The target is a KIB1-4 beta-propeller domain-containing protein from Brassica.

Target sequence (possibly a single domain): MSSLMFSKEDNRFYIPSRGGNYLCYLVEKQEKLEVMDLKFDEFPASVYEEVAKLSSLSRTDHLVESPTGQLFLVKWYGEDSEVWMDSEKDDENEGSTLKHVTKKFMVYRAGVQSGYYEKTMIHTEDIGDLCIFLGHSQAFCVPVSSSPGLKPNCIYFVGRNFGVYDLTTKTCTAFSTQYDGPVRRSKFPYWPL

Starting minibinder: SDDDGNVEFLLFKKKKGESNPEMDAVIEEAEKKGLRYFVMPFETDDDDYEYLVVIIVKNPKKQ

Backbone model:
Amino acid sequence: MSSLMFSKEDNRFYIPSRGGNYLCYLVEKQEKLEVMDLKFDEFPASVYEEVAKLSSLSRTDHLVESPTGQLFLVKWYGEDSEVWMDSEKDDENEGSTLKHVTKKFMVYRAGVQSGYYEKTMIHTEDIGDLCIFLGHSQAFCVPVSSSPGLKPNCIYFVGRNFGVYDLTTKTCTAFSTQYDGPVRRSKFPYWPL
Amino acid sequence: SDDDGNVEFLLFKKKKGESNPEMDAVIEEAEKKGLRYFVMPFETDDDDYEYLVVIIVKNPKKQ
Repeated sequence: MSSLMFSKEDNRFYIPSRGGNYLCYLVEKQEKLEVMDLKFDEFPASVYEEVAKLSSLSRTDHLVESPTGQLFLVKWYGEDSEVWMDSEKDDENEGSTLKHVTKKFMVYRAGVQSGYYEKTMIHTEDIGDLCIFLGHSQAFCVPVSSSPGLKPNCIYFVGRNFGVYDLTTKTCTAFSTQYDGPVRRSKFPYWPL
Repeated sequence: SDDDGNVEFLLFKKKKGESNPEMDAVIEEAEKKGLRYFVMPFETDDDDYEYLVVIIVKNPKKQ
């Protein structure tokens, strides 16, 4: 679920906790897991309300570090849709069968840490001229200057569906597994459920 | 005047440890055009096959 990420800035491997309130990391000499507490900075009231609405959704937490060493924590929220598994419809079109749908991303940047065992995390909707590419097993950060054609301040995601989330407009453009491109050539390019 | 024209997503299925000729051809074409691309795993419960999304960044055009 959560992916291992090597931080070049901290020279450590991190794994976010399930609850999203700390990072686990290995102290190489001790062969022992340690804990980095995540202290989320105060949010505006509208952000607290938004987070509360997201609490019923499935969530995975991902770390990504920019080329300049800025650490981001990305919370990937999705909704599990009921599939028509029992075939009560007996319709093979599957035009409305959804398994897991991306709904929102919340991004937090690590601020200057003031404690030895904690990082301050600051909600942001602006990652500048960067894009985050996000899968469940990997995440990386790409400057737009290195890849003309990318749209800045976006998350390009690949999970159980794929698409682009624009942090500026807060819009999610997900591409259907029934996309008409090379889908016909791939025969079964997607999960049948 | 559309954002979809700058990035293309293509989904491929291949047996683990094997190549997919259609995917290889798409990547080769992107490389011939000098386009940046990324290959990312698509999540499935299949133990024998892997699914991959190729994300191709097209050059912006002005005509």

All structures and outcomes here are model predictions, not experimental measurements.

## Trial 1: R36P/M40F

R36P/M40F is predicted to be tolerated, with little net change. Binder Arg36 hydrogen-bonds to target Ser146 and Ser147, whereas proline only grazes Ser147. Binder Phe40 keeps the methionine's contacts with target Phe133, Phe140 and Val158, trading Leu134 for Gly135 and Gln138. Gains and losses may cancel, and the starting design remains the baseline.

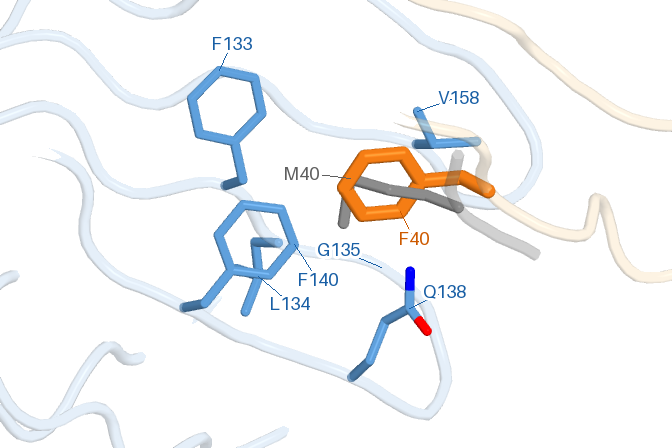
M40F beside target Phe133, Phe140 and Val158, with the old side chain gray, the new one orange and target residues blue. Dashes in these pictures mark polar contacts in a single prediction; the description keeps to bonds found in a majority of the models.

## Trial 2: V7W/R36N/K58L

With V7W/R36N/K58L, predicted binding is much weaker, and no reliable pose emerges. In the baseline, binder Val7 rests against target Tyr156, Arg36 reaches the target serines, and Lys58 hardly meets the target. Tryptophan may be too bulky for the valine's place, but the edits cannot be separated.

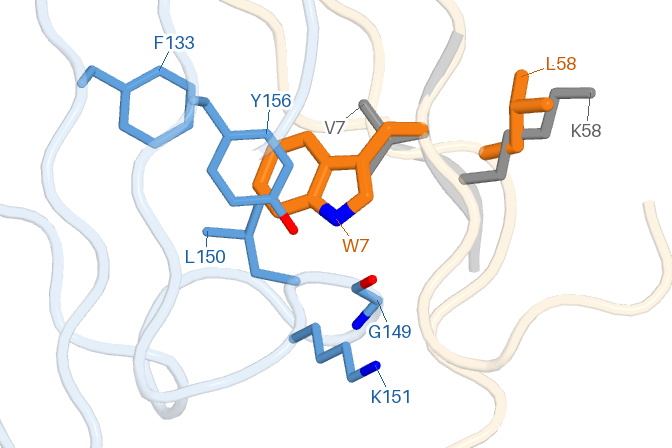
V7W and K58L near target Gly149, Leu150 and Tyr156, overlaid on the baseline pose.

## Trial 3: P41F

P41F is predicted to destabilize the complex. Binder Pro41, in the second strand, only brushes target Gln138 and Val158. Phe41 makes a backbone hydrogen bond to Gln138, but the pose shifts, and binder Glu43 loses its packing on target Gly159 and Arg160 and its backbone bond to Gly159.

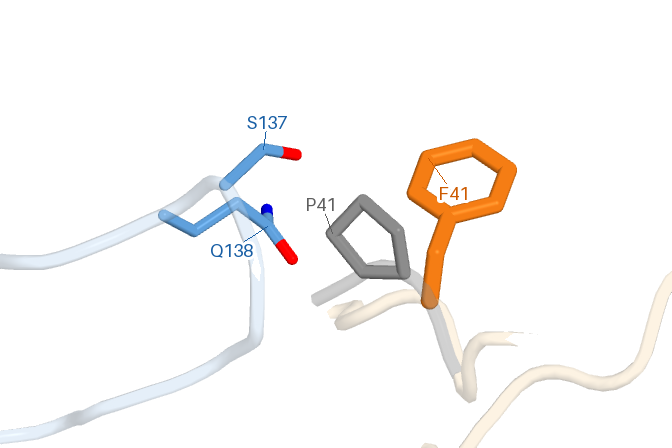
P41F next to target Ser137 and Gln138.

## Trial 4: P41S

At the same position, P41S is predicted to be severely damaging. Serine also makes the backbone bond to target Gln138, and the pose again shifts. Since a large and a small replacement both do harm, proline probably matters for the way its ring restrains the binder's backbone.

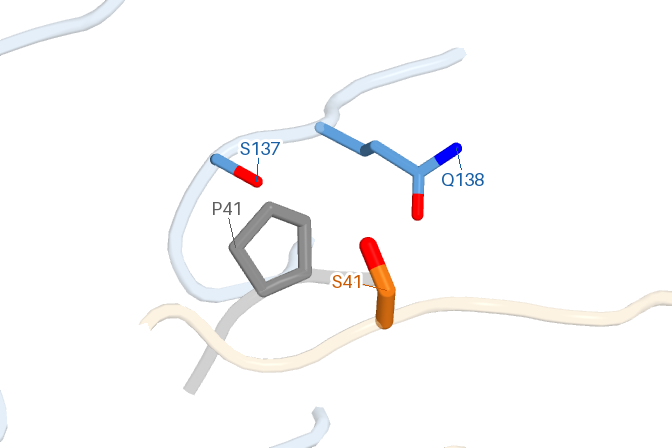
P41S next to target Ser137 and Gln138.

## Trial 5: F38V

Predicted binding is sharply reduced by F38V, and the binder can no longer be placed with confidence. Binder Phe38, in the second strand, lies against target Phe133, Phe140 and Val142. Valine is hydrophobic too, but probably too short to cover this largely aromatic patch. With no other edit present, the loss belongs to this position.

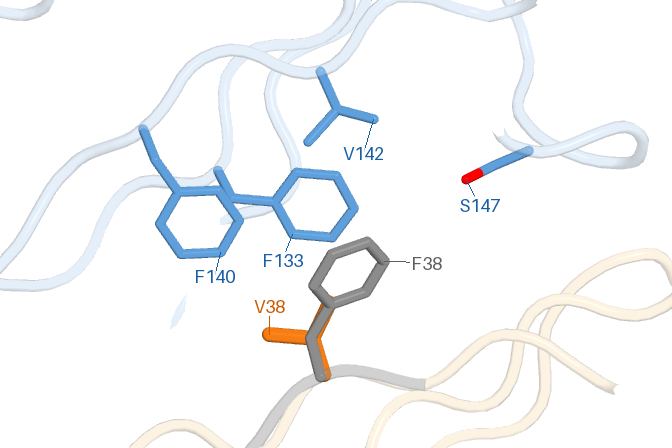
F38V by target Phe133, Phe140 and Val142, overlaid on the baseline pose.

## Trial 6: L11I/E22V/R36Y

L11I/E22V/R36Y is predicted to destabilize the complex greatly, leaving the pose uncertain. Binder Leu11, in the first strand, and Glu22, in the helix, have no consistent target contact in this baseline. Tyrosine might not reproduce Arg36's bonds to the target serines, but proline was tolerated there alongside M40F, so the contacts give no clear explanation.

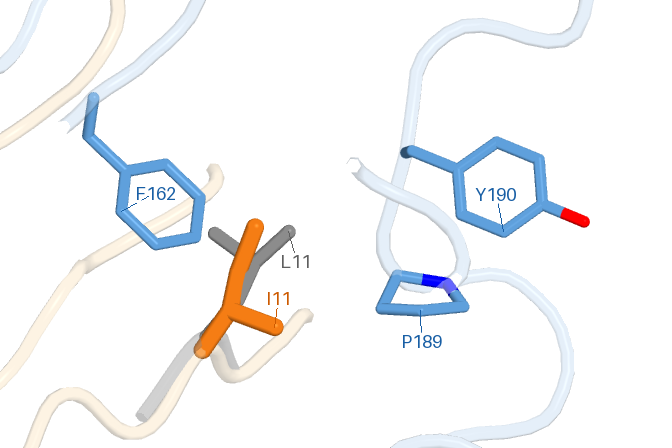
L11I near target Phe162, Pro189 and Tyr190, overlaid on the baseline pose.

## Trial 7: D46V

D46V is predicted to be advantageous and becomes the baseline. Binder Asp46, in a loop, only skims target Trp191, and valine has no lasting contact, so the benefit appears indirect.

The pose shifts: binder Leu11 now meets target Phe162, and binder Phe42 makes a backbone hydrogen bond to target His136. Binder Met40 leaves target Phe140, while binder Glu43 loses target His136 and its backbone bond to Gly159. That bond also disappeared with P41F, so its loss alone does not decide an outcome.

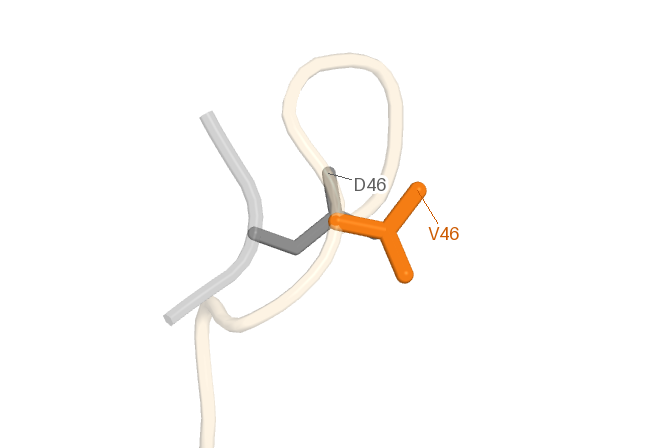
D46V, with no target residue near enough to draw.

## Trial 8: M40F/N59P

Predicted binding is improved by M40F/N59P, and both edits are carried forward. Binder Met40 now touches only target Phe133 and Val158, while phenylalanine also covers Leu134, Gly135, Gln138 and Phe140. A broad ring plausibly suits this greasy surface. Binder Pro59 settles against target Pro148, where asparagine had no regular partner.

As the pose shifts, binder Val7 and Phe9 gain backbone-to-backbone hydrogen bonds with target Phe188 and Ser186, the pattern of paired strands. M40F was also part of a neutral pair earlier, and neither edit can take sole credit here.

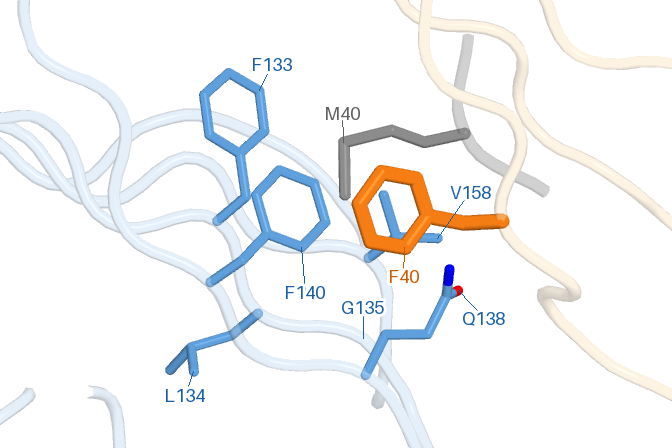
M40F against target Phe133, Leu134, Gly135, Gln138, Phe140 and Val158.

## Trial 9: R36Q/F38Y/V53A

R36Q/F38Y/V53A makes predicted binding far weaker, with no dependable pose. Glutamine shortens the binder side chain that bonds to target Ser147, and tyrosine brings a polar hydroxyl toward target Phe133 and Phe140. Alanine trims binder Val53, which sits in the third strand against target Val158 and Phe162. Any of these could contribute.

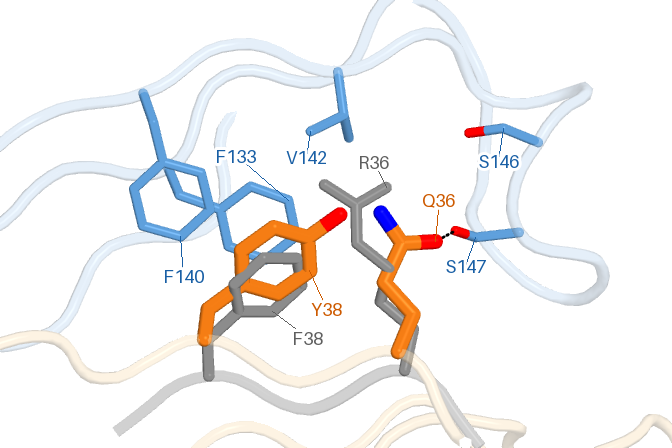
F38Y and R36Q near target Phe133, Phe140, Ser146 and Ser147.

## Trial 10: L10I

L10I leaves predicted binding essentially unchanged and is not kept. Binder Leu10 touches target Val183 and Arg185, while isoleucine retains only Arg185. Binder Glu22 picks up Val183, and binder Pro59 loses target Pro148. This strand position seems to accept either aliphatic shape.

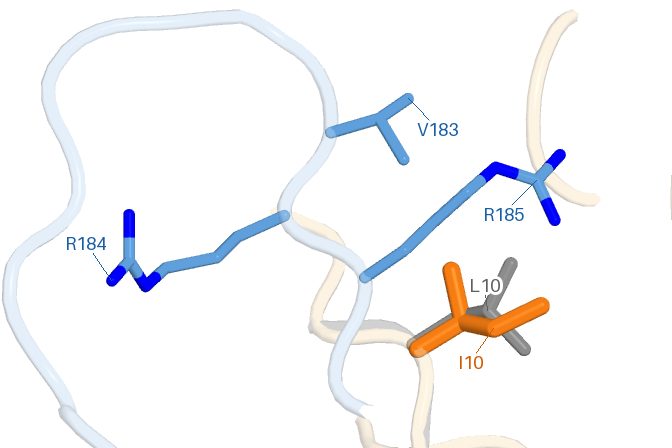
L10I alongside target Val183, Arg184 and Arg185.

## Trial 11: F9L/L10F/K13R

F9L/L10F/K13R is predicted to be highly damaging, and no trustworthy pose is found. Binder Phe9 nestles among target Tyr156, Phe162, Gly163, Val164 and Phe175, an aromatic-rich site that leucine may underfill. The variant also enlarges binder Leu10 beside target Val183 and Arg185, and replaces binder Lys13 beside target Tyr179, so the cause is unresolved.

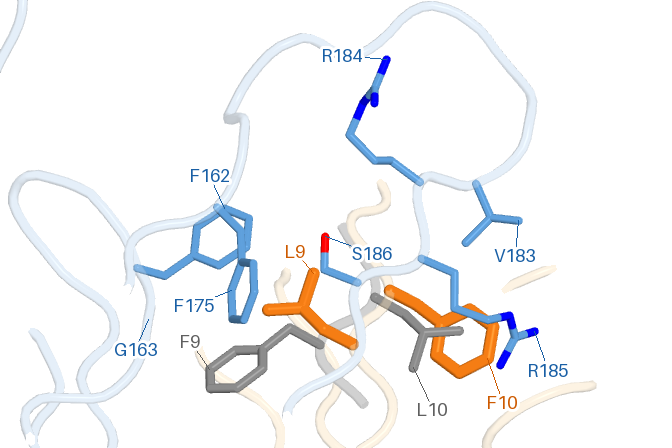
F9L and L10F near target Phe162, Phe175, Val183 and Arg185, overlaid on the baseline pose.

## Trial 12: L11Y/I55F

For L11Y/I55F, predicted binding is greatly reduced and the binder's placement is unclear. By now binder Leu11 contacts target Phe162, Thr177 and Tyr179, with a backbone bond to Arg184. Binder Ile55, in the third strand, leans on target Phe133. Both edits put rings where aliphatic side chains already fit, so crowding is a reasonable guess.

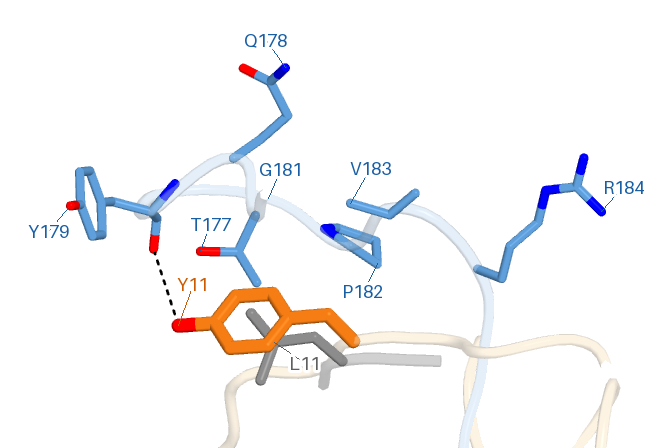
L11Y near target Thr177, Tyr179 and Arg184.

## Trial 13: E22L/F38I/K58N

E22L/F38I/K58N is predicted to destabilize the complex severely, again without a reliable pose. In the baseline, binder Glu22 touches target Pro182, and binder Lys58 only grazes target Pro148 and Gly149. Given the F38V result, the likeliest cause is removing the binder's ring from target Phe133 and Phe140, though F38I is not tested alone.

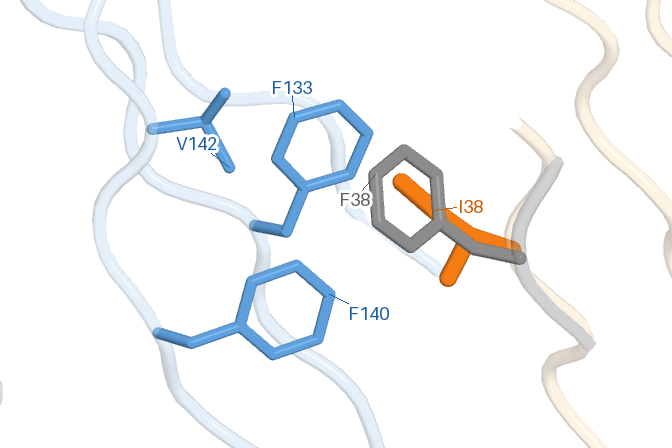
F38I by target Phe133, Phe140 and Val142, overlaid on the baseline pose.

## Trial 14: V7A/E22M

Predicted binding is much weaker with V7A/E22M. Binder Val7 contacts target Leu150 and Tyr156 and pairs its backbone with Phe188, but alanine keeps only Tyr156. Binder Met22 loses the glutamate's contact with target Pro182, and binder Tyr51 leaves target Tyr179. Valine favors strands more than alanine does, so it may support both packing and pairing, although E22M could share the blame.

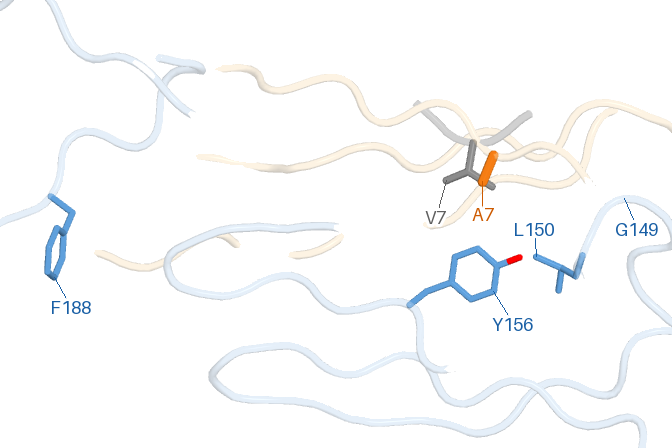
V7A near target Leu150, Tyr156 and Phe188.

## Trial 15: N6Y/K13R/F42M

N6Y/K13R/F42M is predicted to stabilize the complex and becomes the baseline. Binder Tyr6 lies against target Lys187, where asparagine touched Pro189. Binder Arg13 keeps the lysine's contact with target Tyr179 and adds a salt bridge to Glu88, plausibly through its longer reach.

In the binder's loop, Met42 retains target Asn161, Phe162 and Thr177 but gives up Val158 and Gly159. The flexible methionine may make room for neighboring Glu43, which regains target His136, Arg160 and the backbone bond to Gly159. The individual contributions are unknown, and K13R also appeared in a damaging combination.

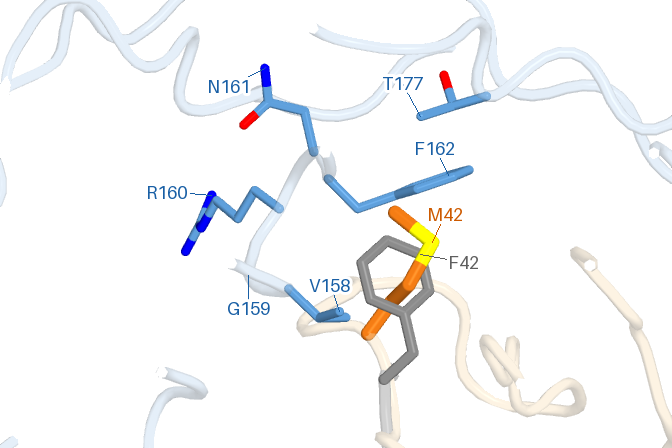
F42M near target Val158, Gly159, Asn161, Phe162 and Thr177.

## Trial 16: V7Y/F9L/I55V

With V7Y/F9L/I55V, predicted binding is drastically reduced and no pose is convincing. Tyrosine enlarges binder Val7 against target Leu150 and Tyr156, leucine removes the binder's ring from the site around target Phe162 and Phe175, and valine shortens binder Ile55 against target Phe133. Both variants carrying F9L fare badly, which suggests the ring matters without proving it.

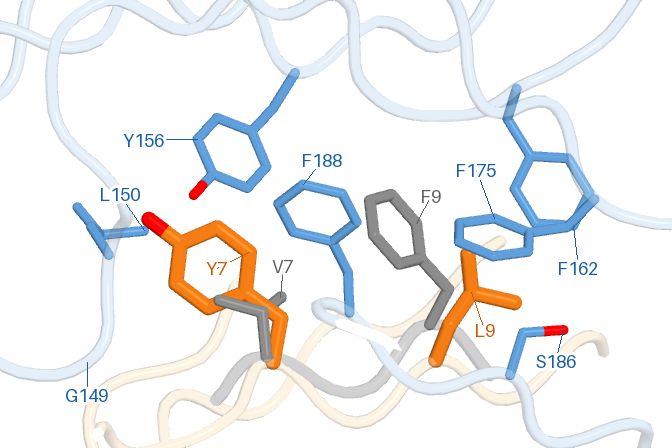
F9L and V7Y near target Leu150, Tyr156, Phe162 and Phe175, overlaid on the baseline pose.

## Trial 17: F12M/V53N

F12M/V53N is predicted to be very damaging, leaving the pose undetermined. Binder Phe12 rests on target Val183, and binder Val53 on target Val158 and Phe162. Asparagine would put a polar amide against a hydrophobic surface, a plausible penalty, but the loss of the Phe12 ring may also count.

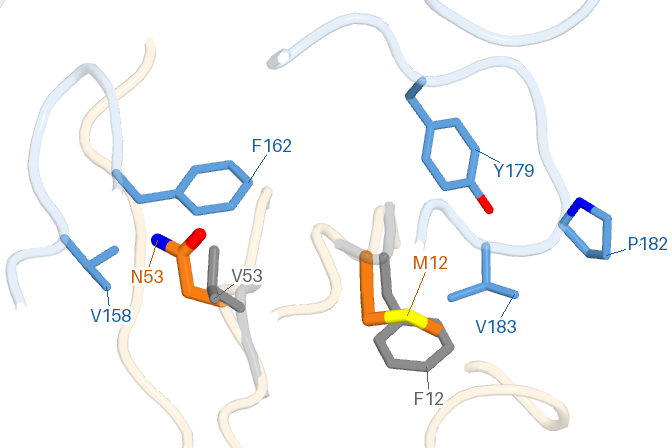
V53N and F12M near target Val158, Phe162 and Val183, overlaid on the baseline pose.

## What the target wants

The best design comes from trial 15 and carries N6Y/K13R/M40F/F42M/D46V/N59P. Its predicted binding is far stronger than the start's, and its interface is modelled with confidence.

Final sequence: SDDDGYVEFLLFRKKKGESNPEMDAVIEEAEKKGLRYFVFPMETDVDDYEYLVVIIVKPPKKQ

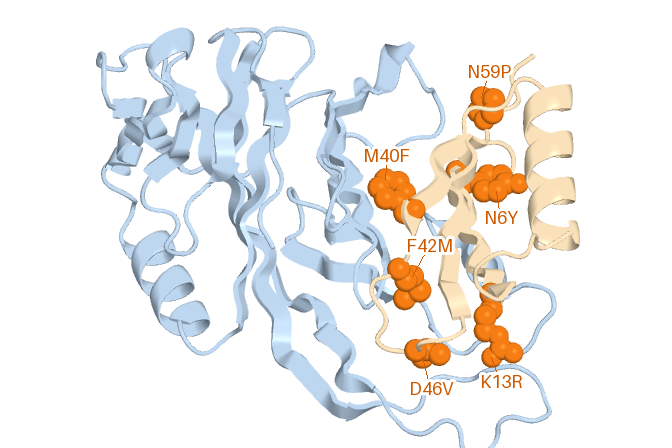
The final complex, with the target pale blue, the binder pale orange and side chains that differ from the start as orange spheres.

The predictions favor a binder strand whose Val7, Phe9 and Leu11 pair their backbones with target Phe188, Ser186 and Arg184. The favored side chains are medium-sized and aliphatic at binder positions 7 and 11, aromatic at 9, and either leucine or isoleucine at 10.

The target's hydrophobic surface around Phe133, Phe140, Val158 and Phe162 is best served by binder Phe38 and Phe40, supported by Val53 and Ile55. Around this core, the model forms salt bridges from binder Arg13 to target Glu88, binder Glu43 and Asp45 to target Arg160, binder Glu8 to target Arg185, and binder Asp2 to target Lys187, though none is tested alone. Binder Val46 helps despite making no regular contact.

The clearest things to avoid in the binder are shrinking Phe38 and replacing Pro41. On the weaker evidence of combined edits, the predictions also disfavor resizing Val7 or Ile55, removing the Phe9 ring, enlarging Leu11, and making Val53 smaller or polar.